Fitting an antibody Fv to an acidic helical surface

A helical surface that mixes carboxylates with exposed aromatic rings asks a binder to cover the nonpolar patches without burying charges unpaired. This was the problem posed to an antibody Fv by a tetratricopeptide repeat protein from Microbacterium.

Target sequence: MTANIGTPQQKVKFQRAHMLVERKAYDKAEVLFREIVEIDPKSMIGCQASVSYGELLTFTDPDAAQAVLEAAVENMEAYPNEEVLDWDRERAAQLLAALAEA

Starting Fv: VH: EVQLVESGGGLVQPGRSLTLSCGASGFTDKNIIMHWVRQAPGKGLEWVSGISNADRSLGYADSVKGRFIISRDNAKNSLYLHMRSLTAEDTALYYCAKSEFPFLLSKNGIDYWGQGTLVTVSS VL: QSVLTQPPSVSAAPGQKVAISCSGSTSNIGFLLFSWYQQFPGTAPKLLLYDNDKRPSGIPDRFSGSKSGTSATLGITGLQTGDEAVYFCSTLDYVIYKWLFGGGTKLTVL

Folding the sequences together gives this model.
């Protein structure tokens, strides 16, 4: 059984989004993360991008952040044994906990 | 100030088990990762495992997967490494270390290190 | 398999400058933010640089870093004999979420 890693288009956008984060171009990075999610939110890269998109949204639209993060948590349940997503599960959990405290 | 003190190292025979401990203090439990990083004599650094402030294991090096288990006890501010089926390749100085959790906006670096505890696996 | 490659050793005279490379493959799209560590014999590693080019408090500005694609470079100017150490690069691979260390570079100041 092969995990749904993501498309080549998602992979290229993922790399570029992180290069934009490195340069502190967060508005542009957010656009790319959203585009990755729109391509396929259920791929592994789509899940990772959903968590990053949700993180950026916490600063500007907390209700949208919560919705995006909750969907990401649900979608990651398709990959219960993929250790690479353990960091994303923890990121999402911590971000959702912070939103609940606000 | 952050303090990390490892213990539990020693000489052990191949195939046996050992538990390392790290006493940690001087920081809050929020937004951190605790790490085990090892260094074989005369060799480089190898990340072994990490665990979040919510006690979620965050992976293992391929060389130790299935044999080592990382854990925390938040009430005691302690980090553990439970090592089973030890081989000579596990001989190393084991460092306890701390970093920020790697959110997009966090500092990405392991900024606090203990002095290490030596594990020697020999017959 | 993810690997960070460093030269085993470099050397230069006091007062001069040196660059230490840390090479990843272009296929390692998660190699984004590098850190550097200095290790003297018998001591724990010390964080020298984080986030590619940021210095913690107490690190002099003659230590600098840069990134190009999935590779990083540590620069040291005004070399001092006290800079003799092993230097490790590191990155958190954001795709596989494992911390990776380079093999280390021994700096000798002649």
């Amino acid at each position: 059984m092969t995990a749904n890693i993501g498309t080549p288009q998602q992979k290229v956008k993922f790399q570029r989004a992180h290069m934009l984060v490195e340069r502190k171009a967060y508005d542009k990075a957010e656009v790319l993360f959203r585009e990755i999610v729109e391509i396929d939110p259920k791929s592994m890269i789509g899940c990772q991008a959903s968590v990053s998109y949700g993180e950026l949204l916490t600063f500007t639209d907390p209700d949208a952040a919560q919705a995006v993060l909750e969907a990401a948590v649900e979608n990651m349940e398709a990959y219960p044994n993929e250790e690479v997503l353990d960091w994303d599960r923890e990121r999402a959990a911590q971000l959702l906990a912070a939103l609940a405290e606000a | 100030e952050v303090q990390l003190v490892e213990s539990g190292g020693g000489l052990v025979q191949p195939g046996r088990s050992l538990t390392l401990s790290c006493g940690a203090s001087g920081f809050t439990d929020k937004n951190i990762i605790m790490h085990w990083v090892r260094q074989a004599p005369g060799k480089g650094l190898e990340w072994v495992s990490g665990i979040s402030n919510a006690d979620r294991s965050l992976g293992y090096a391929d060389s130790v997967k299935g044999r080592f288990i990382i854990s925390r006890d938040n009430a005691k501010n302690s980090l553990y490494l439970h090592m089973r089926s030890l081989t000579a390749e596990d001989t190393a100085l084991y460092y306890c270390a701390k970093s920020e959790f790697p959110f997009l906006l966090s500092k990405n670096g392991i900024d606090y290190w203990g002095q290490g505890t030596l594990v020697t696996v020999s017959s | 398999q993810s690997v960070l490659t460093q030269p085993p050793s470099v050397s230069a005279a006091p007062g001069q400058k040196v660059a230490i490379s840390c090479s990843g493959s272009t296929s390692n799209i998660g190699f984004l933010l590098f850190s550097w560590y200095q290790q003297f014999p018998g001591t724990a590693p010390k964080l020298l640089l984080y986030d590619n080019d940021k210095r913690p408090s107490g690190i002099p500005d003659r230590f600098s870093g840069s990134k190009s694609g999935t590779s990083a470079t540590l620069g040291i100017t005004g070399l001092q004999t006290g800079d003799e150490a092993v230097y490790f690069c590191s990155t958190l691979d954001y795709v596989i979420y494992k911390w990776l260390f380079g093999g280390g570079t021994k700096l000798t100041v002649l």

All structures and outcomes here came from computational prediction, so real binding may differ. Numbering is sequential along each chain. Binder residues are marked heavy-chain or light-chain, and the partners they touched belong to the target. Each step was compared with the parent sequence, meaning the best design up to then.

Step 1 combined heavy-chain Ser57Pro with light-chain Leu33Arg and Tyr97Asp. The serine had grazed Asp86 and the leucine Glu22, while the tyrosine lay against Trp87 and hydrogen-bonded to it through the backbone. The variant ranked better and became the parent sequence. The aspartate kept those contacts and added Val84 and a hydrogen bond to the Trp87 backbone, perhaps outweighing repulsion from nearby Asp88. The other new residues made little contact, though their effects were not separated.

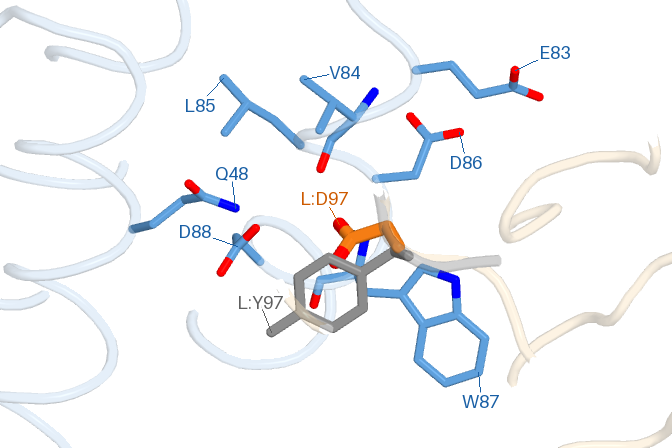
Light-chain Tyr97Asp, old side chain gray and new orange, with target Val84, Trp87 and Asp88 in blue. These views use one predicted model apiece and draw its polar contacts as dashes; only those that persist from model to model count as bonds in the text.

Step 2 made heavy-chain Ser106Thr, at a position with no stable contact, and light-chain Ile29Val and Leu32Ser, where isoleucine had covered Phe14 and Gln15 and leucine His18. The modelled interface deteriorated sharply. None of the new residues held a contact, suggesting that the trimmed light-chain loop had let go of this helix.

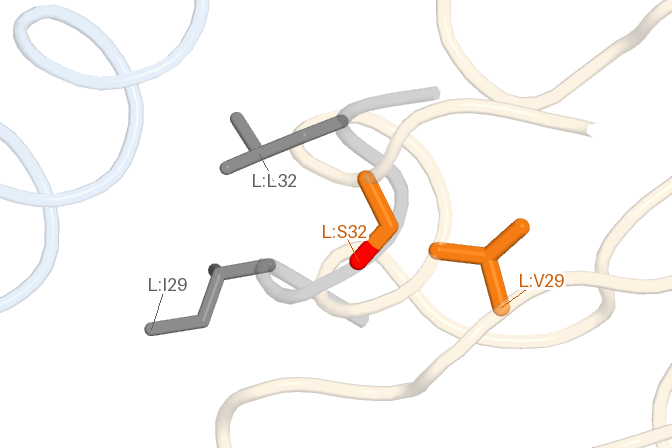
Light-chain Ile29Val and Leu32Ser, with the old binder superimposed on the new pose and no target residue near enough to draw.

In step 3, heavy-chain Asn53Leu and Gly59Ser accompanied light-chain Ile29Thr. The asparagine had hydrogen-bonded to Gln94, the glycine had skimmed Glu83 and Asp86, and the isoleucine had met Phe14 and Gln15. This ranked worse. Leucine could not supply the hydrogen bond, serine only brushed Trp87, and threonine kept just Gln15, so several small losses may have added up.

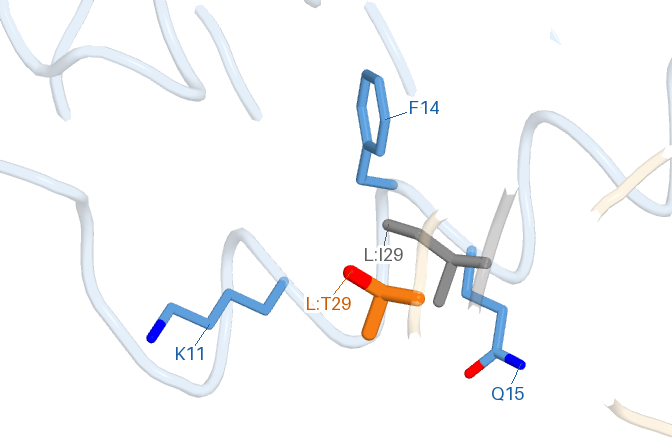
Light-chain Ile29Thr beside target Lys11, Phe14 and Gln15.

Step 4 tried heavy-chain Pro102Ala and light-chain Leu32Ala, replacing residues that rested on Trp87 and His18, respectively. The result was a far poorer predicted binder, with no reliable placement on the target. Lost nonpolar surface or a loop loosened by removing proline could have been responsible.

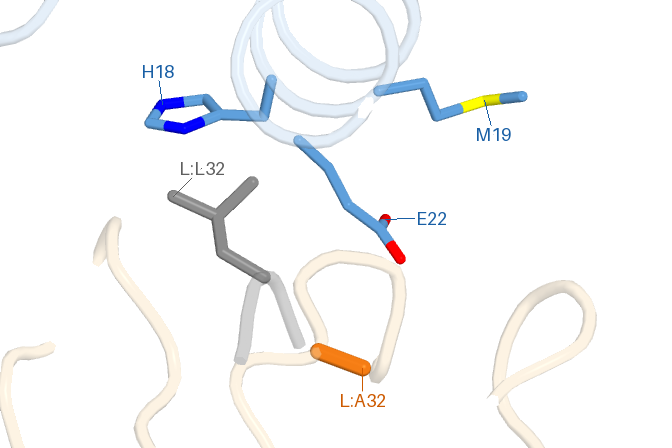
Light-chain Leu32Ala overlaid on the parent pose, near target His18, Met19 and Glu22.

Heavy-chain Ile33Tyr and Arg56Glu formed step 5. The isoleucine had touched Trp87, and the arginine had made a salt bridge with Glu90. The pair was predicted to destabilize the complex severely. Its geometry was uncertain, but a carboxylate facing Glu90 should be repelled, and tyrosine may have crowded Trp87.

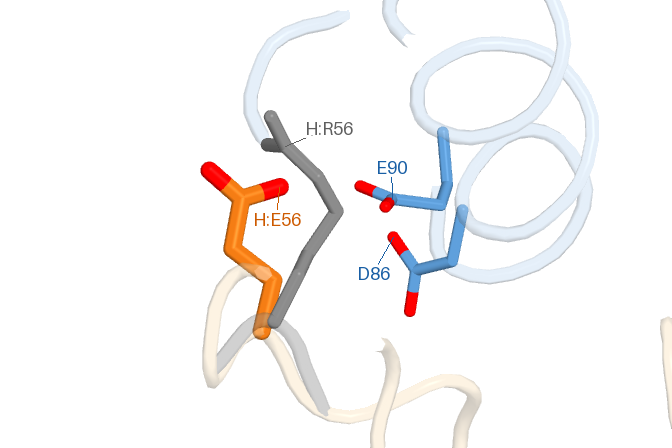
Heavy-chain Arg56Glu overlaid on the parent pose, near target Asp86 and Glu90.

Step 6 introduced heavy-chain Pro57Trp, Gly59Glu and Phe103Gln. The proline and glycine had lightly touched Asp86, while the phenylalanine lay across Glu55, Arg91, Gln94 and Leu95. The variant ranked far worse and could not be positioned with confidence. Extra bulk and negative charge beside an acidic patch were plausible causes.

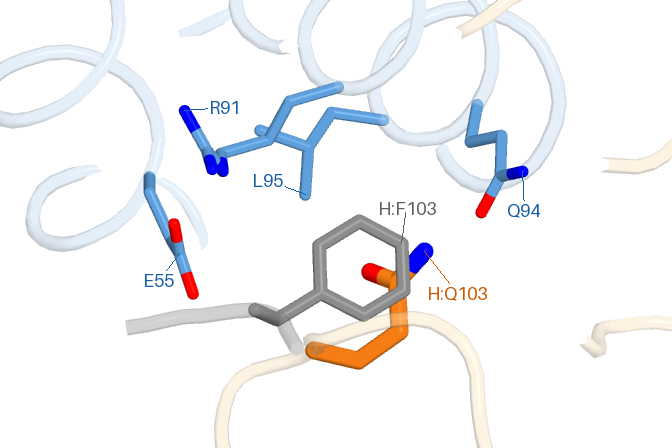
Heavy-chain Phe103Gln overlaid on the parent pose, among target Glu55, Arg91, Gln94 and Leu95.

Step 7 made light-chain Ile29Leu, Leu92Phe and Val95Arg. The isoleucine and valine had shared Phe14, and the leucine had bordered Trp87. Predicted binding was much poorer. No dependable contacts emerged, though a charge beside Phe14 or a larger ring beside Trp87 might have fitted badly.

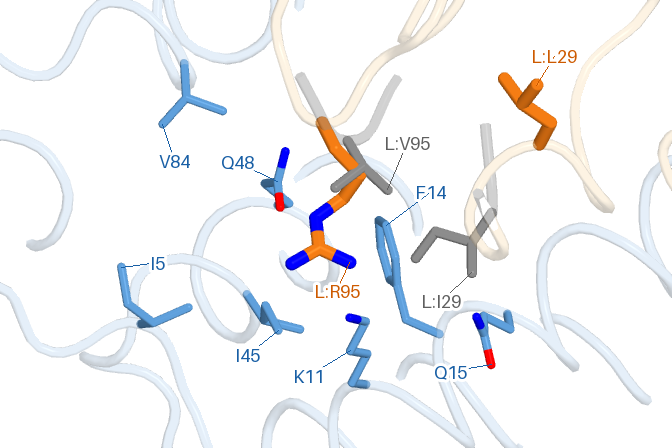
Light-chain Val95Arg and Ile29Leu overlaid on the parent pose, near target Phe14, Gln15 and Val84.

Step 8 joined heavy-chain Phe101Met and Phe103Leu to light-chain Asp97Ser. The first ring had spanned Trp87, Glu90, Arg91 and Gln94, the second had reached from Glu55 to Leu95, and the aspartate had held Val84 and Trp87. The ranking hardly moved, and the parent sequence stayed. Methionine preserved its ring's partners, leucine kept Arg91 and Leu95, and serine hydrogen-bonded to the Val84 backbone, so the packing was apparently similar enough.

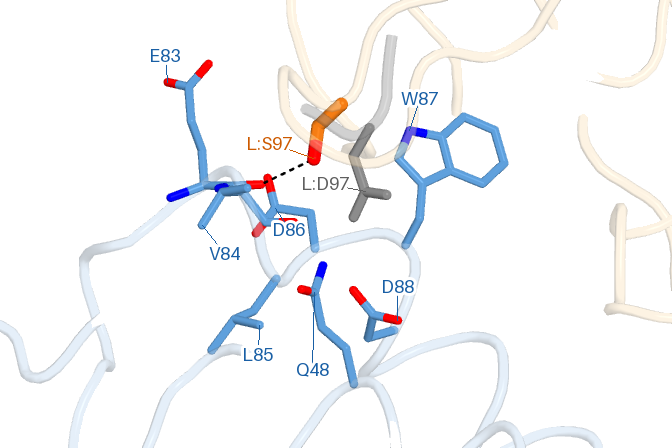
Light-chain Asp97Ser with target Val84, Trp87 and Asp88.

In step 9, light-chain Leu32Ser and Asp97Val replaced the leucine on His18 and the aspartate bonded to Trp87. The modelled interface deteriorated. Serine merely grazed Glu22, while valine still touched Val84 and Trp87 but without hydrogen bonds. Either the uncovered histidine or the missing bonds could have mattered.

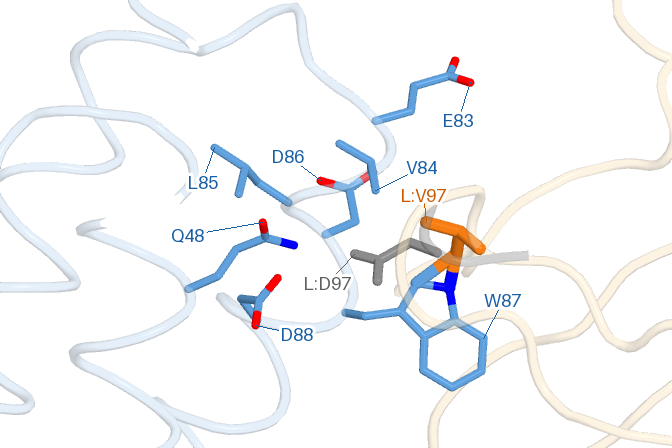
Light-chain Asp97Val with target Val84, Trp87 and Asp88.

Step 10 brought heavy-chain Lys30His, Ser52His and Leu104Tyr. The lysine had lacked a regular partner, the serine had hydrogen-bonded to Glu90, and the leucine had nestled among Val21, Glu55 and Leu56. This ranked far worse, leaving the binding geometry unresolved. Rings may have been too large for the two contacting positions.

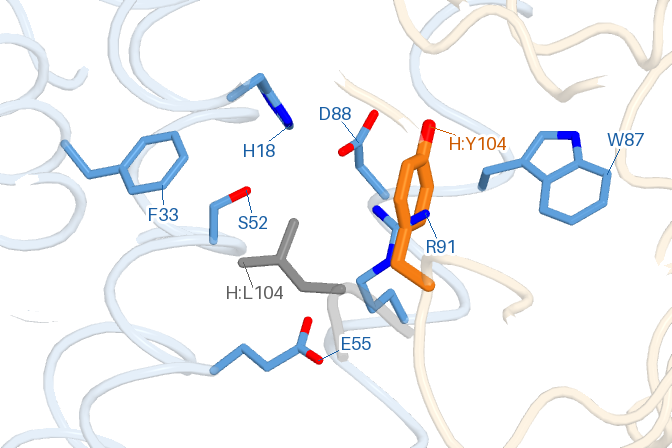
Heavy-chain Leu104Tyr overlaid on the parent pose, near target His18, Phe33, Ser52 and Glu55.

Step 11 paired heavy-chain Gly59Pro, at the fringe of Glu83 and Asp86, with light-chain Val95Leu, where valine had touched Phe14. These were predicted to destabilize the complex greatly. Proline reached Trp87, but heavy-chain Leu58 lost its backbone hydrogen bond to that residue and heavy-chain Phe101 lost its packing there. The new leucine left Phe14. Proline's restricted backbone may have distorted the fit.

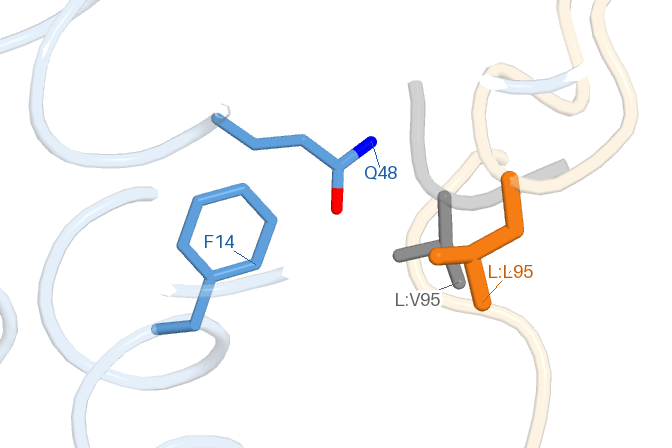
Light-chain Val95Leu with target Phe14 and Gln48.

Step 12 made heavy-chain Arg56Ser and light-chain Ile29Ala and Leu92Gly, shortening side chains that had engaged Glu90, Phe14 and Trp87, respectively. It gave a much poorer predicted binder with no trustworthy pose, probably because a salt bridge and nonpolar packing were removed together.

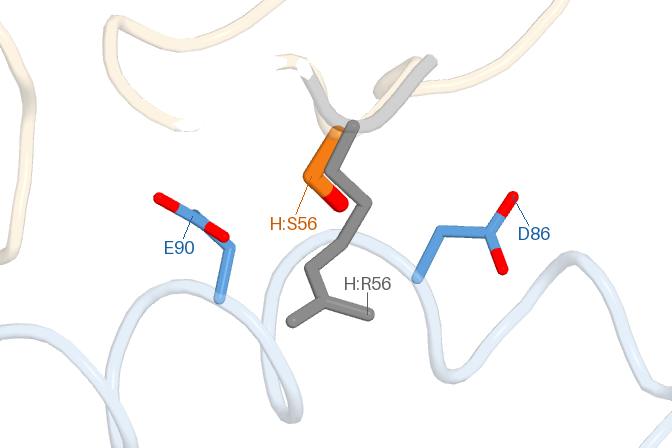
Heavy-chain Arg56Ser overlaid on the parent pose, near target Asp86 and Glu90.

Step 13 combined heavy-chain Phe101Ile with light-chain Val95Thr and Asp97Glu. The phenylalanine had stretched from Trp87 to Gln94, the valine had met Phe14, and the aspartate had held Val84 and Trp87. The design ranked worse. Glutamate gained a salt bridge to Arg91 but remained close to Asp88, isoleucine lost Trp87 and Arg91, and threonine lost Phe14. The new ion pair apparently could not repay the lost packing.

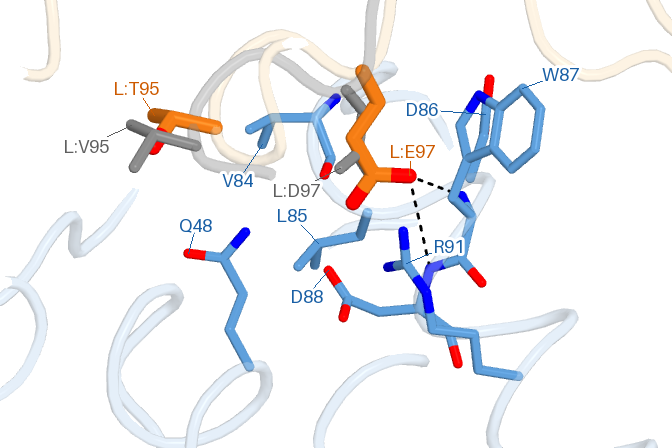
Light-chain Asp97Glu and Val95Thr with target Val84, Trp87, Asp88 and Arg91.

Step 14 made heavy-chain Ser106Ile and light-chain Ile29Val and Asp97Arg. The serine had had no lasting contact, the isoleucine had covered Phe14 and Gln15, and the aspartate had sat on Val84 and Trp87 beside Asp88. The modelled interface improved greatly, and all three replacements were carried forward. Arginine kept the packing and formed a salt bridge with Asp88, the new isoleucine reached Val21, and valine retained Gln15. Turning repulsion into attraction and adding nonpolar contact probably both helped. The same valine had appeared in step 2, which shifted suspicion there toward its companions.

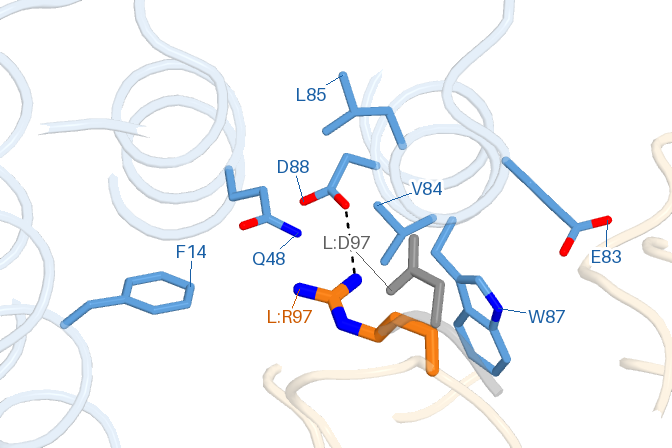
Light-chain Asp97Arg with target Val84, Trp87 and Asp88.

Step 15 tried heavy-chain Phe103Lys and the reversion light-chain Arg33Leu. In the new parent sequence, the ring lay on Tyr26, Glu55 and Phe59, and the arginine hydrogen-bonded to the backbones of Val21 and Glu22. The pair was predicted to stabilize the complex and was kept. Lysine only skimmed Glu55 and Arg91, while light-chain Leu33 and Leu32 both leaned on Glu22. These contacts did not readily explain the gain.

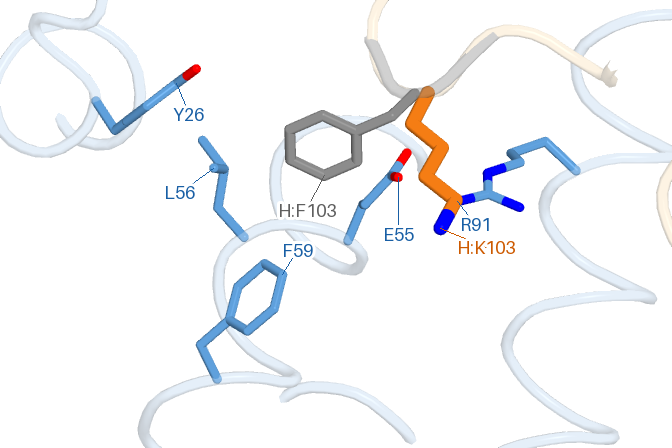
Heavy-chain Phe103Lys with target Tyr26, Glu55, Phe59 and Arg91.

In step 16, heavy-chain Pro102Leu and Ile106Glu replaced the proline on Trp87 and the isoleucine on Val21 and Tyr26. This was a poorer predicted binder. Leucine still met Trp87, but glutamate traded its position's packing for a hydrogen bond to Tyr26, perhaps too little return for partly desolvating a charge.

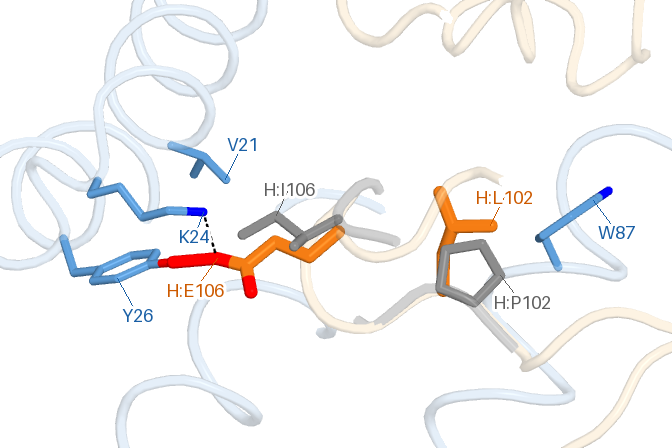
Heavy-chain Ile106Glu and Pro102Leu with target Val21, Lys24, Tyr26 and Trp87.

Step 17 made heavy-chain Ile33Phe and Phe101Leu, both at Trp87 contacts, and light-chain Leu32Phe, where leucine had covered His18, Met19 and Glu22. It ranked far worse. With no credible pose to inspect, crowding by the new rings remained only a possibility.

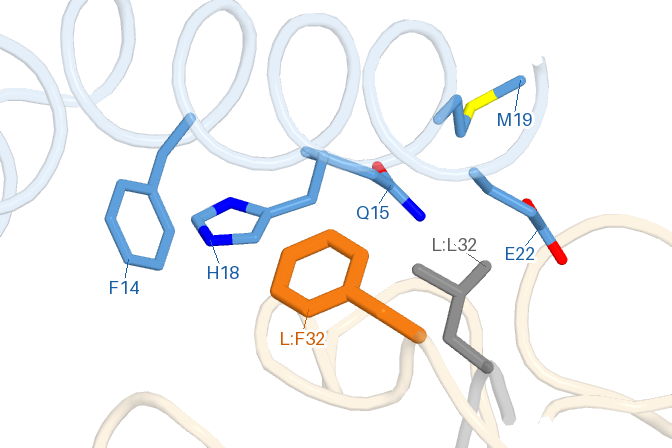
Light-chain Leu32Phe overlaid on the parent pose, near target His18, Met19 and Glu22.

Step 18 introduced heavy-chain Leu58Tyr, Phe101Ile and Ile106Phe. The leucine had brushed Asp86, Trp87 and Glu90, the phenylalanine had run from Trp87 to Gln94, and the isoleucine had covered Val21 and Tyr26. The modelled interface deteriorated badly, and no clear placement emerged. Isoleucine may again have covered less than phenylalanine, with added bulk elsewhere compounding the loss.

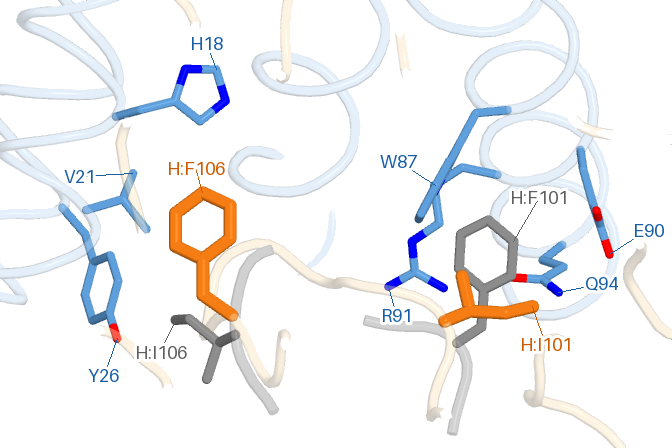
Heavy-chain Phe101Ile and Ile106Phe overlaid on the parent pose, near target Val21, Tyr26, Trp87 and Arg91.

The best design came from step 15 and ranked far better than the start. It carried heavy-chain Ser57Pro, Phe103Lys and Ser106Ile, with light-chain Ile29Val and Tyr97Arg.

Final Fv: VH: EVQLVESGGGLVQPGRSLTLSCGASGFTDKNIIMHWVRQAPGKGLEWVSGISNADRPLGYADSVKGRFIISRDNAKNSLYLHMRSLTAEDTALYYCAKSEFPKLLIKNGIDYWGQGTLVTVSS VL: QSVLTQPPSVSAAPGQKVAISCSGSTSNVGFLLFSWYQQFPGTAPKLLLYDNDKRPSGIPDRFSGSKSGTSATLGITGLQTGDEAVYFCSTLDYVIRKWLFGGGTKLTVL

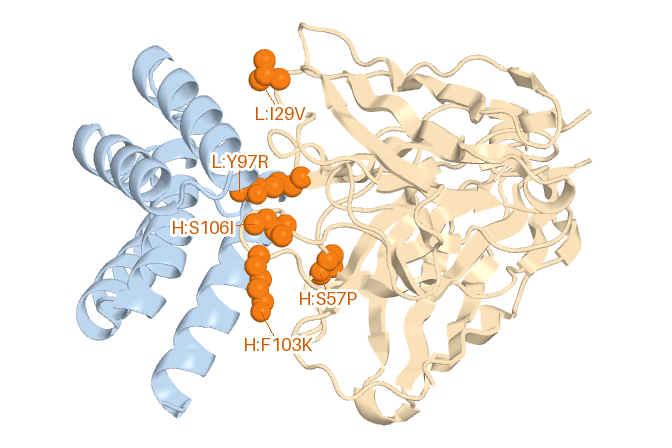
The final complex, target pale blue and binder pale orange, with side chains that differ from the start as orange spheres.

Overall, the predictions favored a close nonpolar enclosure of target Trp87 by heavy-chain Ile33, Phe101 and Pro102 and light-chain Leu92 and Trp99, with methionine tolerated at heavy-chain 101 in one combination. They also favored medium aliphatic side chains at light-chain 32 against His18, heavy-chain 104 against Leu56, and heavy-chain 106 against Val21 and Tyr26. Around these patches, the preferred design met target carboxylates with positive charges, notably light-chain Arg97 at Asp88 and heavy-chain Arg56 at Glu90, where the small heavy-chain Ser52 added a hydrogen bond. Heavy-chain 103 did not need a ring. Because replacements always came in groups, individual assignments remained inferences, but the predictions argued against shrinking light-chain Leu32, putting rings at the aliphatic contacts, and placing acids at heavy-chain 56 or 106.